The target is Protein vraC from Mammaliicoccus.

Target sequence: MQHYLEDGIEIIDVIFNKEDVEAYKKILPIKKNNCAVPVLYLASLWPEFSIFERFLEKEIYLKETSVEQYKAIDVDTIYKAELKNEKIKKVKSFTIYEFSLTITSGDNIYTRLKQTFVGK

Starting minibinder: RRLKFVSLVAPDENGNEIDVLILVPANLDAEQMELLDAILRGFIIIIRTYDENGELVKEHKIRFTDEDIDEIAEKANQ

All structures here, and all judgments of whether an edit helps, harms or preserves binding, are computed rather than measured.

## Mutant 1

What do D19A and L23W do in the binder's second strand?

They are predicted to improve binding. A19 keeps a hydrogen bond to target Y24, through its backbone, and nestles against Y24, I27 and L28. W23 retains leucine's contacts with target W46 and F52 and also reaches I60, L62 and F117. Both plausibly suit these nonpolar patches. This mutant becomes the baseline, which receives further edits until a better design replaces it.

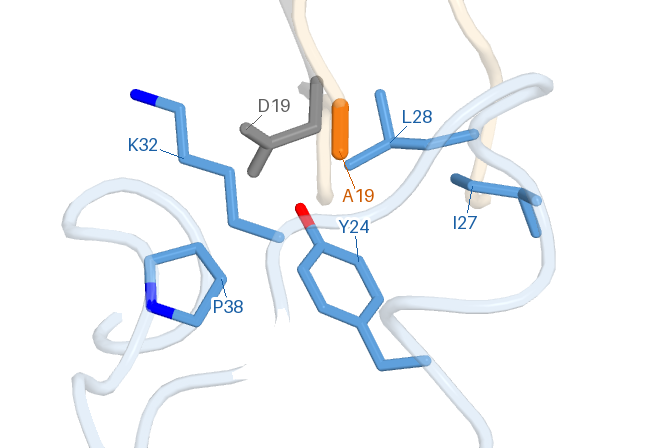
D19A is shown with the old side chain in gray, the new one in orange, and target residues including Y24, I27 and L28 in blue. Dashes in these pictures mark polar contacts in a single prediction; the description keeps to bonds found in a majority of the models.

## Mutant 2

How do A19R and L21H fare in the same strand?

They are predicted to impair binding severely, and the model cannot place the binder reliably. In the baseline, both residues touch target Y24, with L21 also meeting Y41, A43 and S44. A long, charged arginine and a polar histidine probably fit this surface poorly.

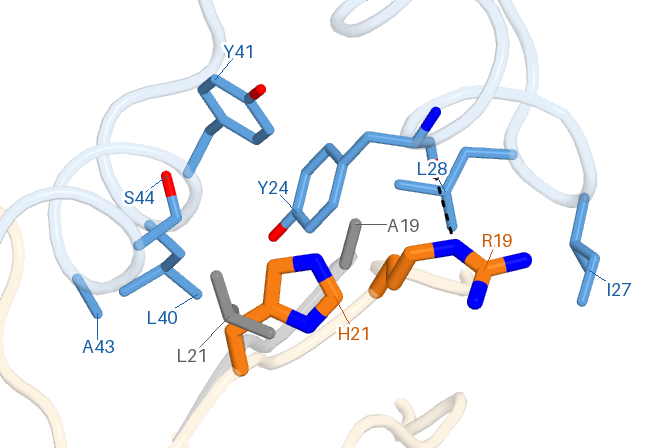
L21H and A19R appear with target Y24, I27, L28, Y41, A43 and S44.

## Mutant 3

What if A19G is paired with V20R?

The mutant is expected to be a much weaker binder, with no dependable bound structure. Glycine removes the methyl group facing target Y24, I27 and L28, while arginine puts a charge where valine meets target L40. Either could disrupt nonpolar packing.

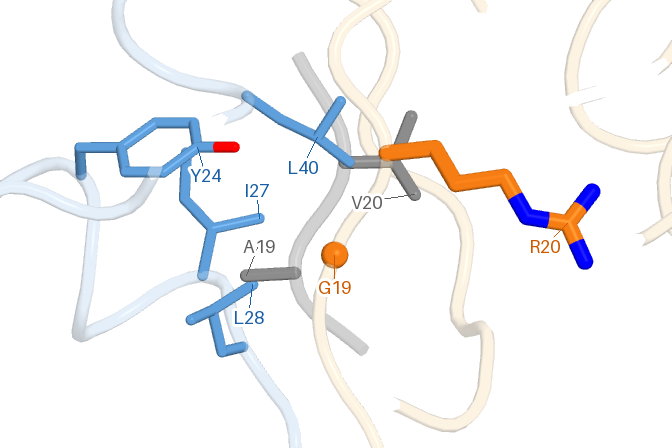
A19G and V20R are drawn beside target Y24, I27, L28 and L40.

## Mutant 4

What comes of L3V in the first strand and L35M in the first helix?

The pair is predicted to be strongly deleterious. The shorter V3 still touches target L56 but loses F52, whereas M35 keeps leucine's contacts with target Y61 and K120. Lost reach may contribute, though it hardly explains so large a drop.

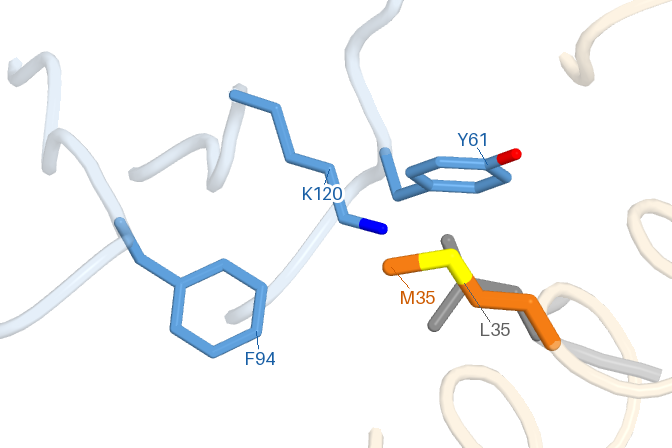
L35M is shown with target Y61, F94 and K120.

## Mutant 5

How does the binder respond to R2T and W23Q?

These edits are predicted to weaken binding greatly, leaving its placement uncertain. Loop residue R2 has no consistent partner in the baseline, but W23 lies against target W46, F52, I60, L62 and F117. Trading that broad ring for a polar amide is the likelier cause.

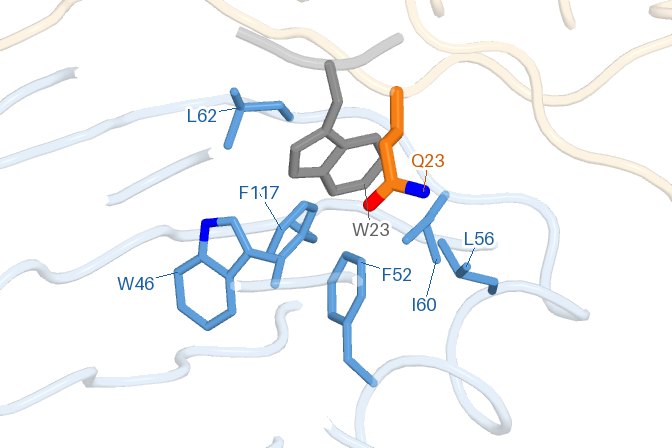
W23Q appears among target W46, F52, I60, L62 and F117.

## Mutant 6

What happens with R48Y and Y50V in the third strand?

By the model, this mutant is far less likely to bind, and no reliable complex emerges. The original residues form backbone hydrogen bonds with target V67 and Q69, and Y50 covers target E68 and Y70. Valine may lose that cover, and either edit could disturb the strand pairing.

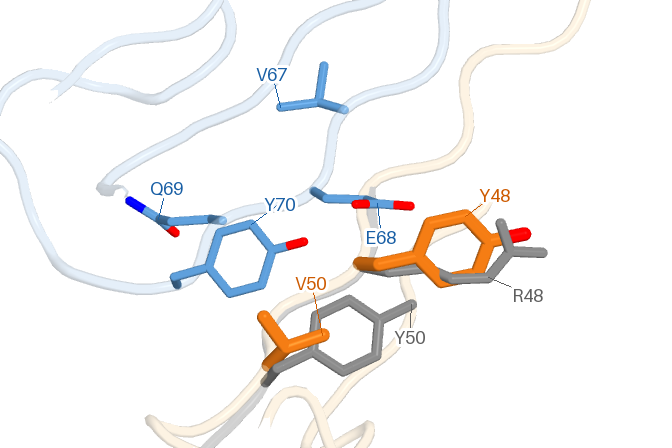
R48Y and Y50V are shown along target V67, E68, Q69 and Y70.

## Mutant 7

What is the effect of I22W in the second strand and F43Y in a loop?

Binding is predicted to weaken sharply, and the bound arrangement is unresolved. Both original residues touch target L62, and F43 also meets K63 and E64. Enlarging two side chains around the same leucine may crowd it.

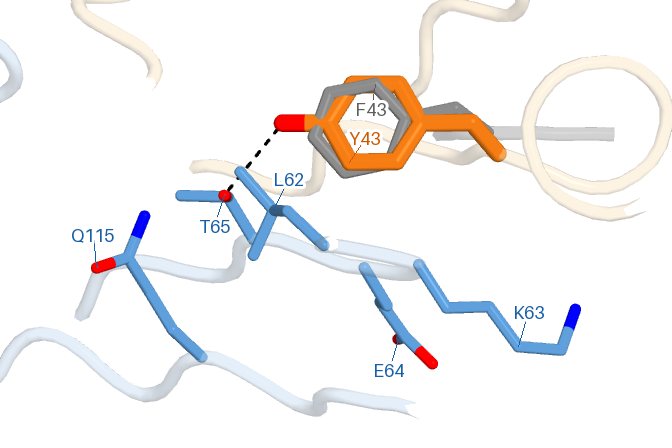
F43Y is drawn near target L62, K63 and E64.

## Mutant 8

Do N16E in the second strand and E74R in the second helix make a difference?

They are predicted to be beneficial, and both join the baseline. E16 only grazes target K32, R74 has no lasting target contact, and binder W23 loses its contact with target I60. Attraction between glutamate and lysine may help, but the contacts do not really explain the gain.

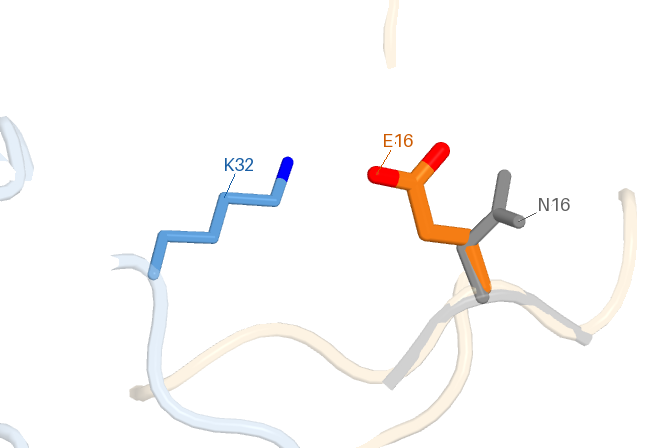
N16E is shown with target K32.

## Mutant 9

How do the conservative third-strand edits I45L and R48K turn out?

They are predicted to impair binding heavily. Yet L45 still meets target L40 and T65, and K48 keeps the backbone bonds to target V67 and Q69. Elsewhere, binder S7 loses target Y24 and binder L3 gains target L56. These small shifts leave the large penalty unexplained.

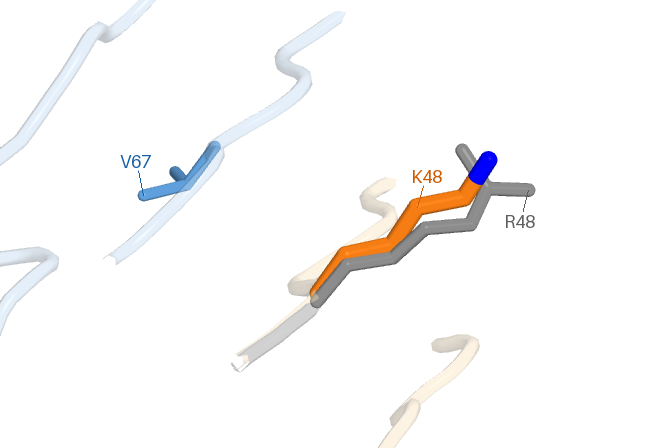
R48K appears beside target V67.

## Mutant 10

What about F43M together with T49V in the third strand?

The combination is predicted to be neutral and is not kept. M43 touches target L62 and K63 as phenylalanine does, and V49, like threonine, only brushes target Q69. Methionine seems a workable nonpolar substitute, although binder I39 and I44 lose contact with target K63 and E64, respectively.

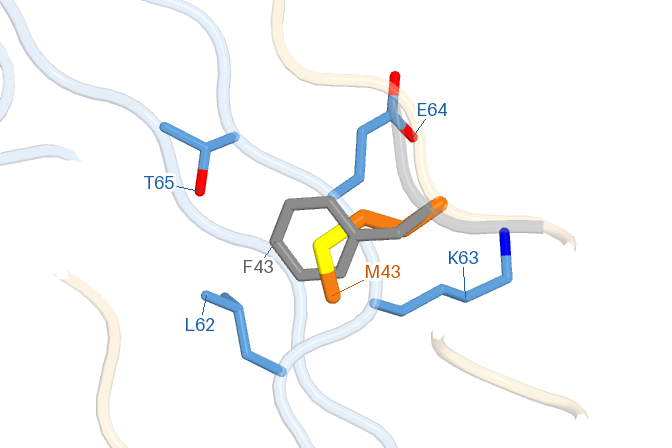
F43M is shown with target L62, K63, E64 and T65.

## Mutant 11

What follows from A19E plus Q32I in the first helix?

A far weaker binder is expected, and the model finds no trustworthy fit. Glutamate brings charge to the patch formed by target Y24, I27 and L28, while isoleucine cannot make glutamine's side-chain hydrogen bond to target E59. Both changes could be costly.

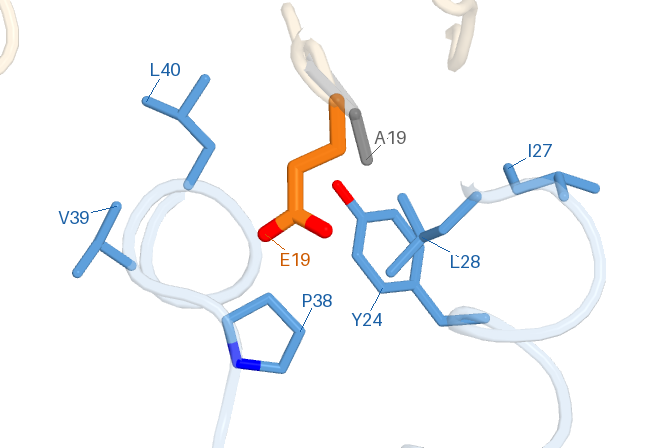
A19E is drawn with target residues including Y24, I27 and L28.

## Mutant 12

How do I22M and I47Y affect the second and third strands?

They are predicted to be highly deleterious, with no convincing bound position. In the baseline, I22 touches target L62, and I47 sits against target V39, L40 and V67. That aliphatic cluster may not accommodate tyrosine's ring and hydroxyl, though methionine could share the blame.

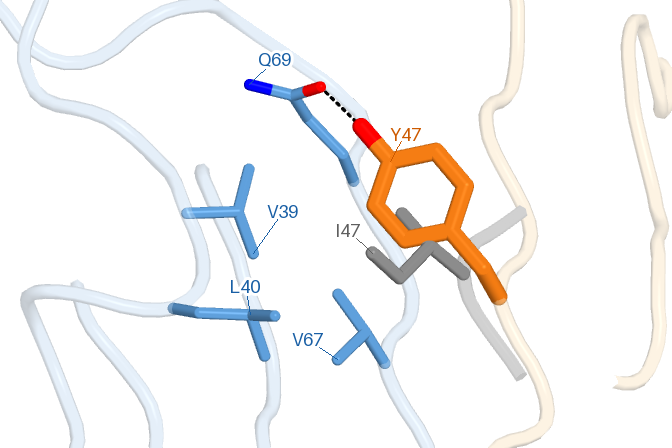
I47Y appears with target V39, L40, V67 and Q69.

## Mutant 13

What happens when V20S and I45V shorten two strand side chains?

The model rates this mutant much less likely to bind and cannot settle its position. V20 and I45 both contact target L40, with I45 also reaching T65. Smaller side chains, one of them polar, probably leave that leucine poorly covered.

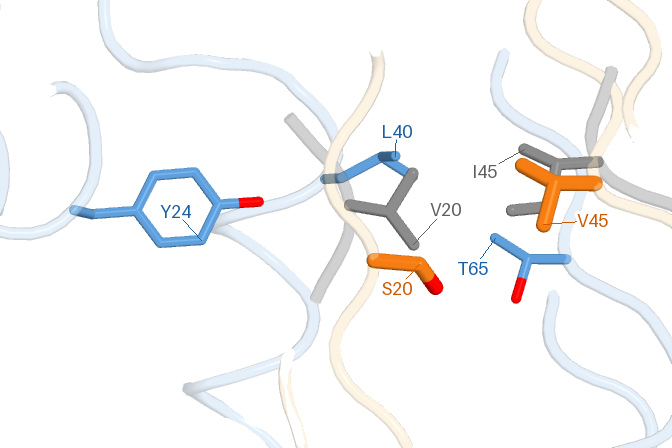
V20S and I45V are shown with target Y24, L40 and T65.

## Mutant 14

What does T49V do alongside G42E in the first helix?

Together they are predicted to strengthen binding, and both enter the baseline. Before and after, binder positions 42 and 49 only skim target K63 and Q69, respectively, so the contacts offer no explanation. Glutamate might steady the helix or attract the lysine, and valine suits strands, but neither edit is tested alone.

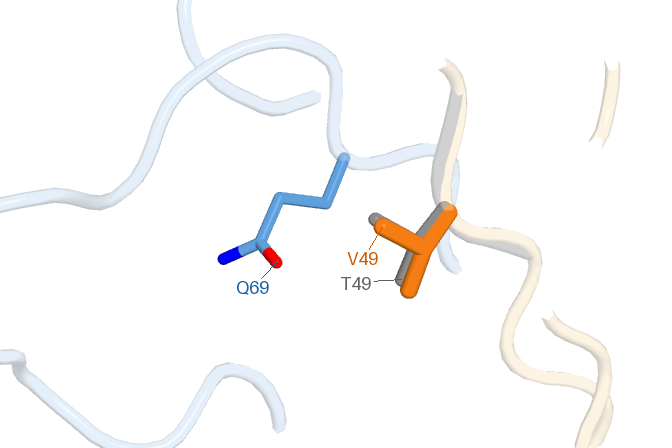
T49V is drawn next to target Q69.

## Mutant 15

How does L21G fare with the loop edit D29T?

The pair is predicted to weaken binding drastically. G21 keeps the backbone hydrogen bond to target Y24 but loses all packing against Y24, Y41, A43 and S44. Binder F5 gains contacts with target Y24 and A43, apparently without compensating. Position 29 has no regular target partner either way, making the missing leucine the likelier cause.

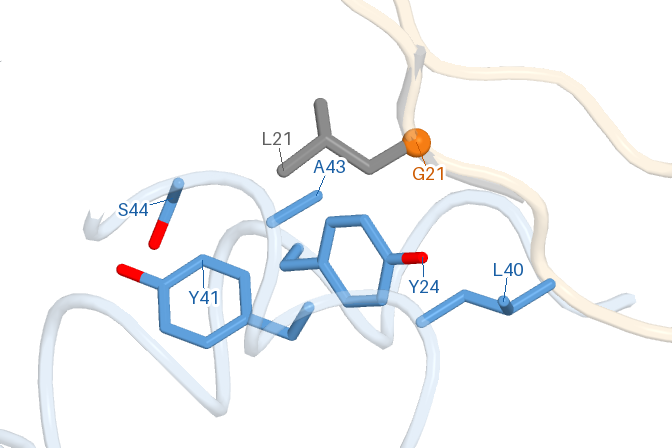
L21G appears with target Y24, L40, Y41, A43 and S44.

## Mutant 16

What results from the nonpolar swaps V20I and F43L?

They are predicted to impair binding. I20 keeps its backbone bond to target Y24 but no longer packs against L40, and L43 holds target L62 and K63 while losing E64. Binder I39 also loses target K63. Shape seems to matter here as well as hydrophobicity.

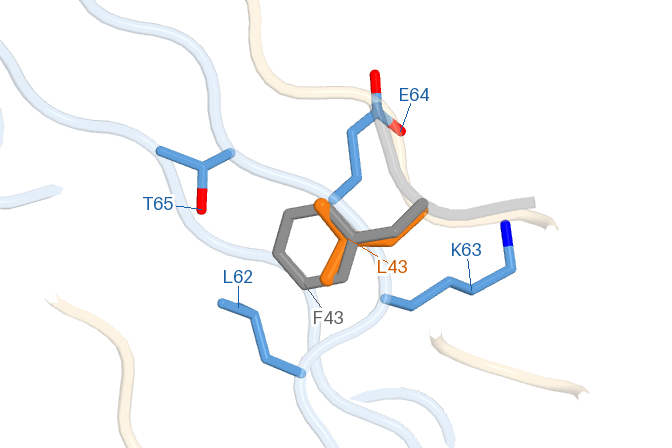
F43L is shown near target L62, K63, E64 and T65.

## Mutant 17

What do L28M in a loop and L36V in the first helix change?

This mutant is expected to be a weaker binder. M28 gives up a glancing contact with target Y61, while V36 still rests on that ring. Looser packing around the tyrosine is possible, but the contacts say little.

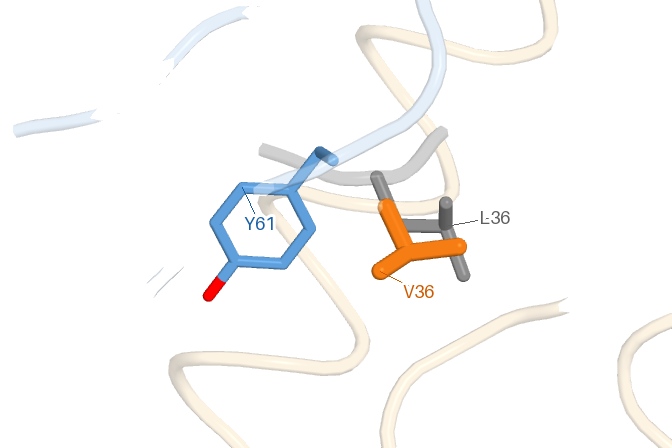
L36V is drawn with target Y61.

## Mutant 18

What if R1S at the binder's N terminus accompanies W23E?

The edits are predicted to be severely deleterious. E23 has no stable target contact, whereas tryptophan touches target W46, I60, L62 and F117 and hydrogen-bonds to Q115. S1 loses only a faint contact with target L56. As with W23Q, removing the large ring probably dominates.

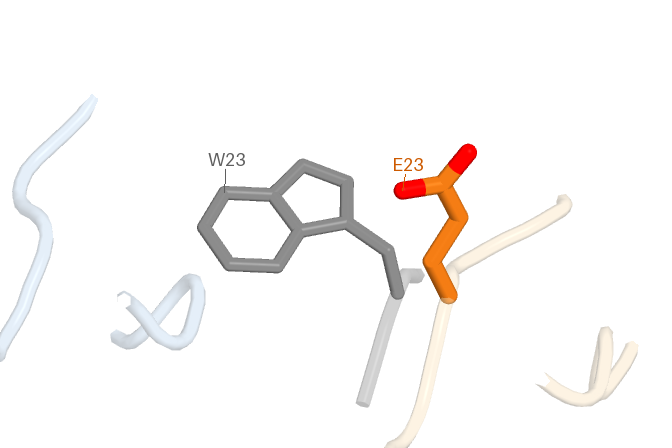
W23E is shown with the old binder laid onto the new pose and no target residue close enough to draw.

## Mutant 19

How do two serines, A19S and Y50S, compare with the baseline?

They are predicted to weaken binding. S19 preserves alanine's contacts and adds a hydrogen bond to target Y24. S50 keeps its backbone bond to target Q69 but loses E68 and Y70, while binder R48 gains a salt bridge to target E68. The lost aromatic packing may outweigh the new polar contacts, though S19 could carry its own cost.

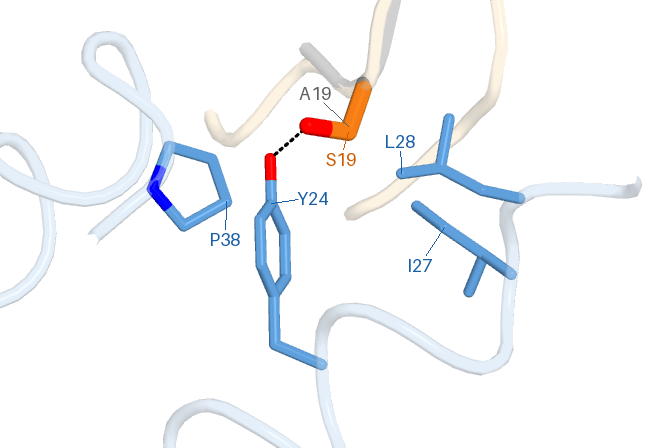
A19S appears with target Y24, I27, L28 and P38.

## The best design

Which design comes out ahead?

Mutant 14 does, carrying N16E, D19A, L23W, G42E, T49V and E74R. It is expected to be a much stronger binder than the starting design.

Final sequence: RRLKFVSLVAPDENGEEIAVLIWVPANLDAEQMELLDAILREFIIIIRVYDENGELVKEHKIRFTDEDIDEIARKANQ

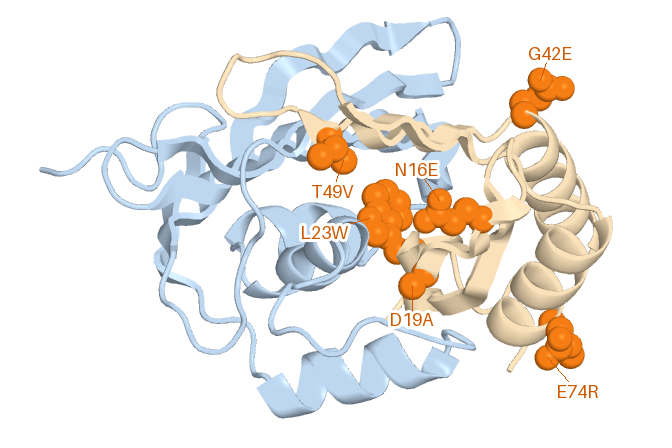
The whole final complex shows the target in pale blue and the binder in pale orange, with side chains that differ from the start as orange spheres.

## What this target wants

What do the predictions favor in a binder?

They favor a nonpolar second strand with side chains of well-matched size, although the edits come in pairs and individual preferences are inferred. Binder position 19 does best with a small alanine against target Y24, I27 and L28. Position 20 suits valine against target L40, position 21 leucine against target Y24, Y41, A43 and S44, and position 23 tryptophan among target W46, I60, L62 and F117.

They also favor a third strand whose backbone pairs with target T65, V67 and Q69, with binder I45 and I47 covering target L40 and an aromatic at binder position 50 over target E68 and Y70. Between these strands, binder L35 and L36 rest on target Y61, and phenylalanine or perhaps methionine at binder position 43 meets target L62 and K63. Glutamates at binder positions 16 and 42, near target lysines, may help at the rim.

The predictions argue against charge at binder positions 19, 20 and 23, against stripping the large side chains from 21, 23 or 50, and against added bulk around 22, 43 and 47. Even conservative swaps can lower predicted binding while leaving most contacts in place.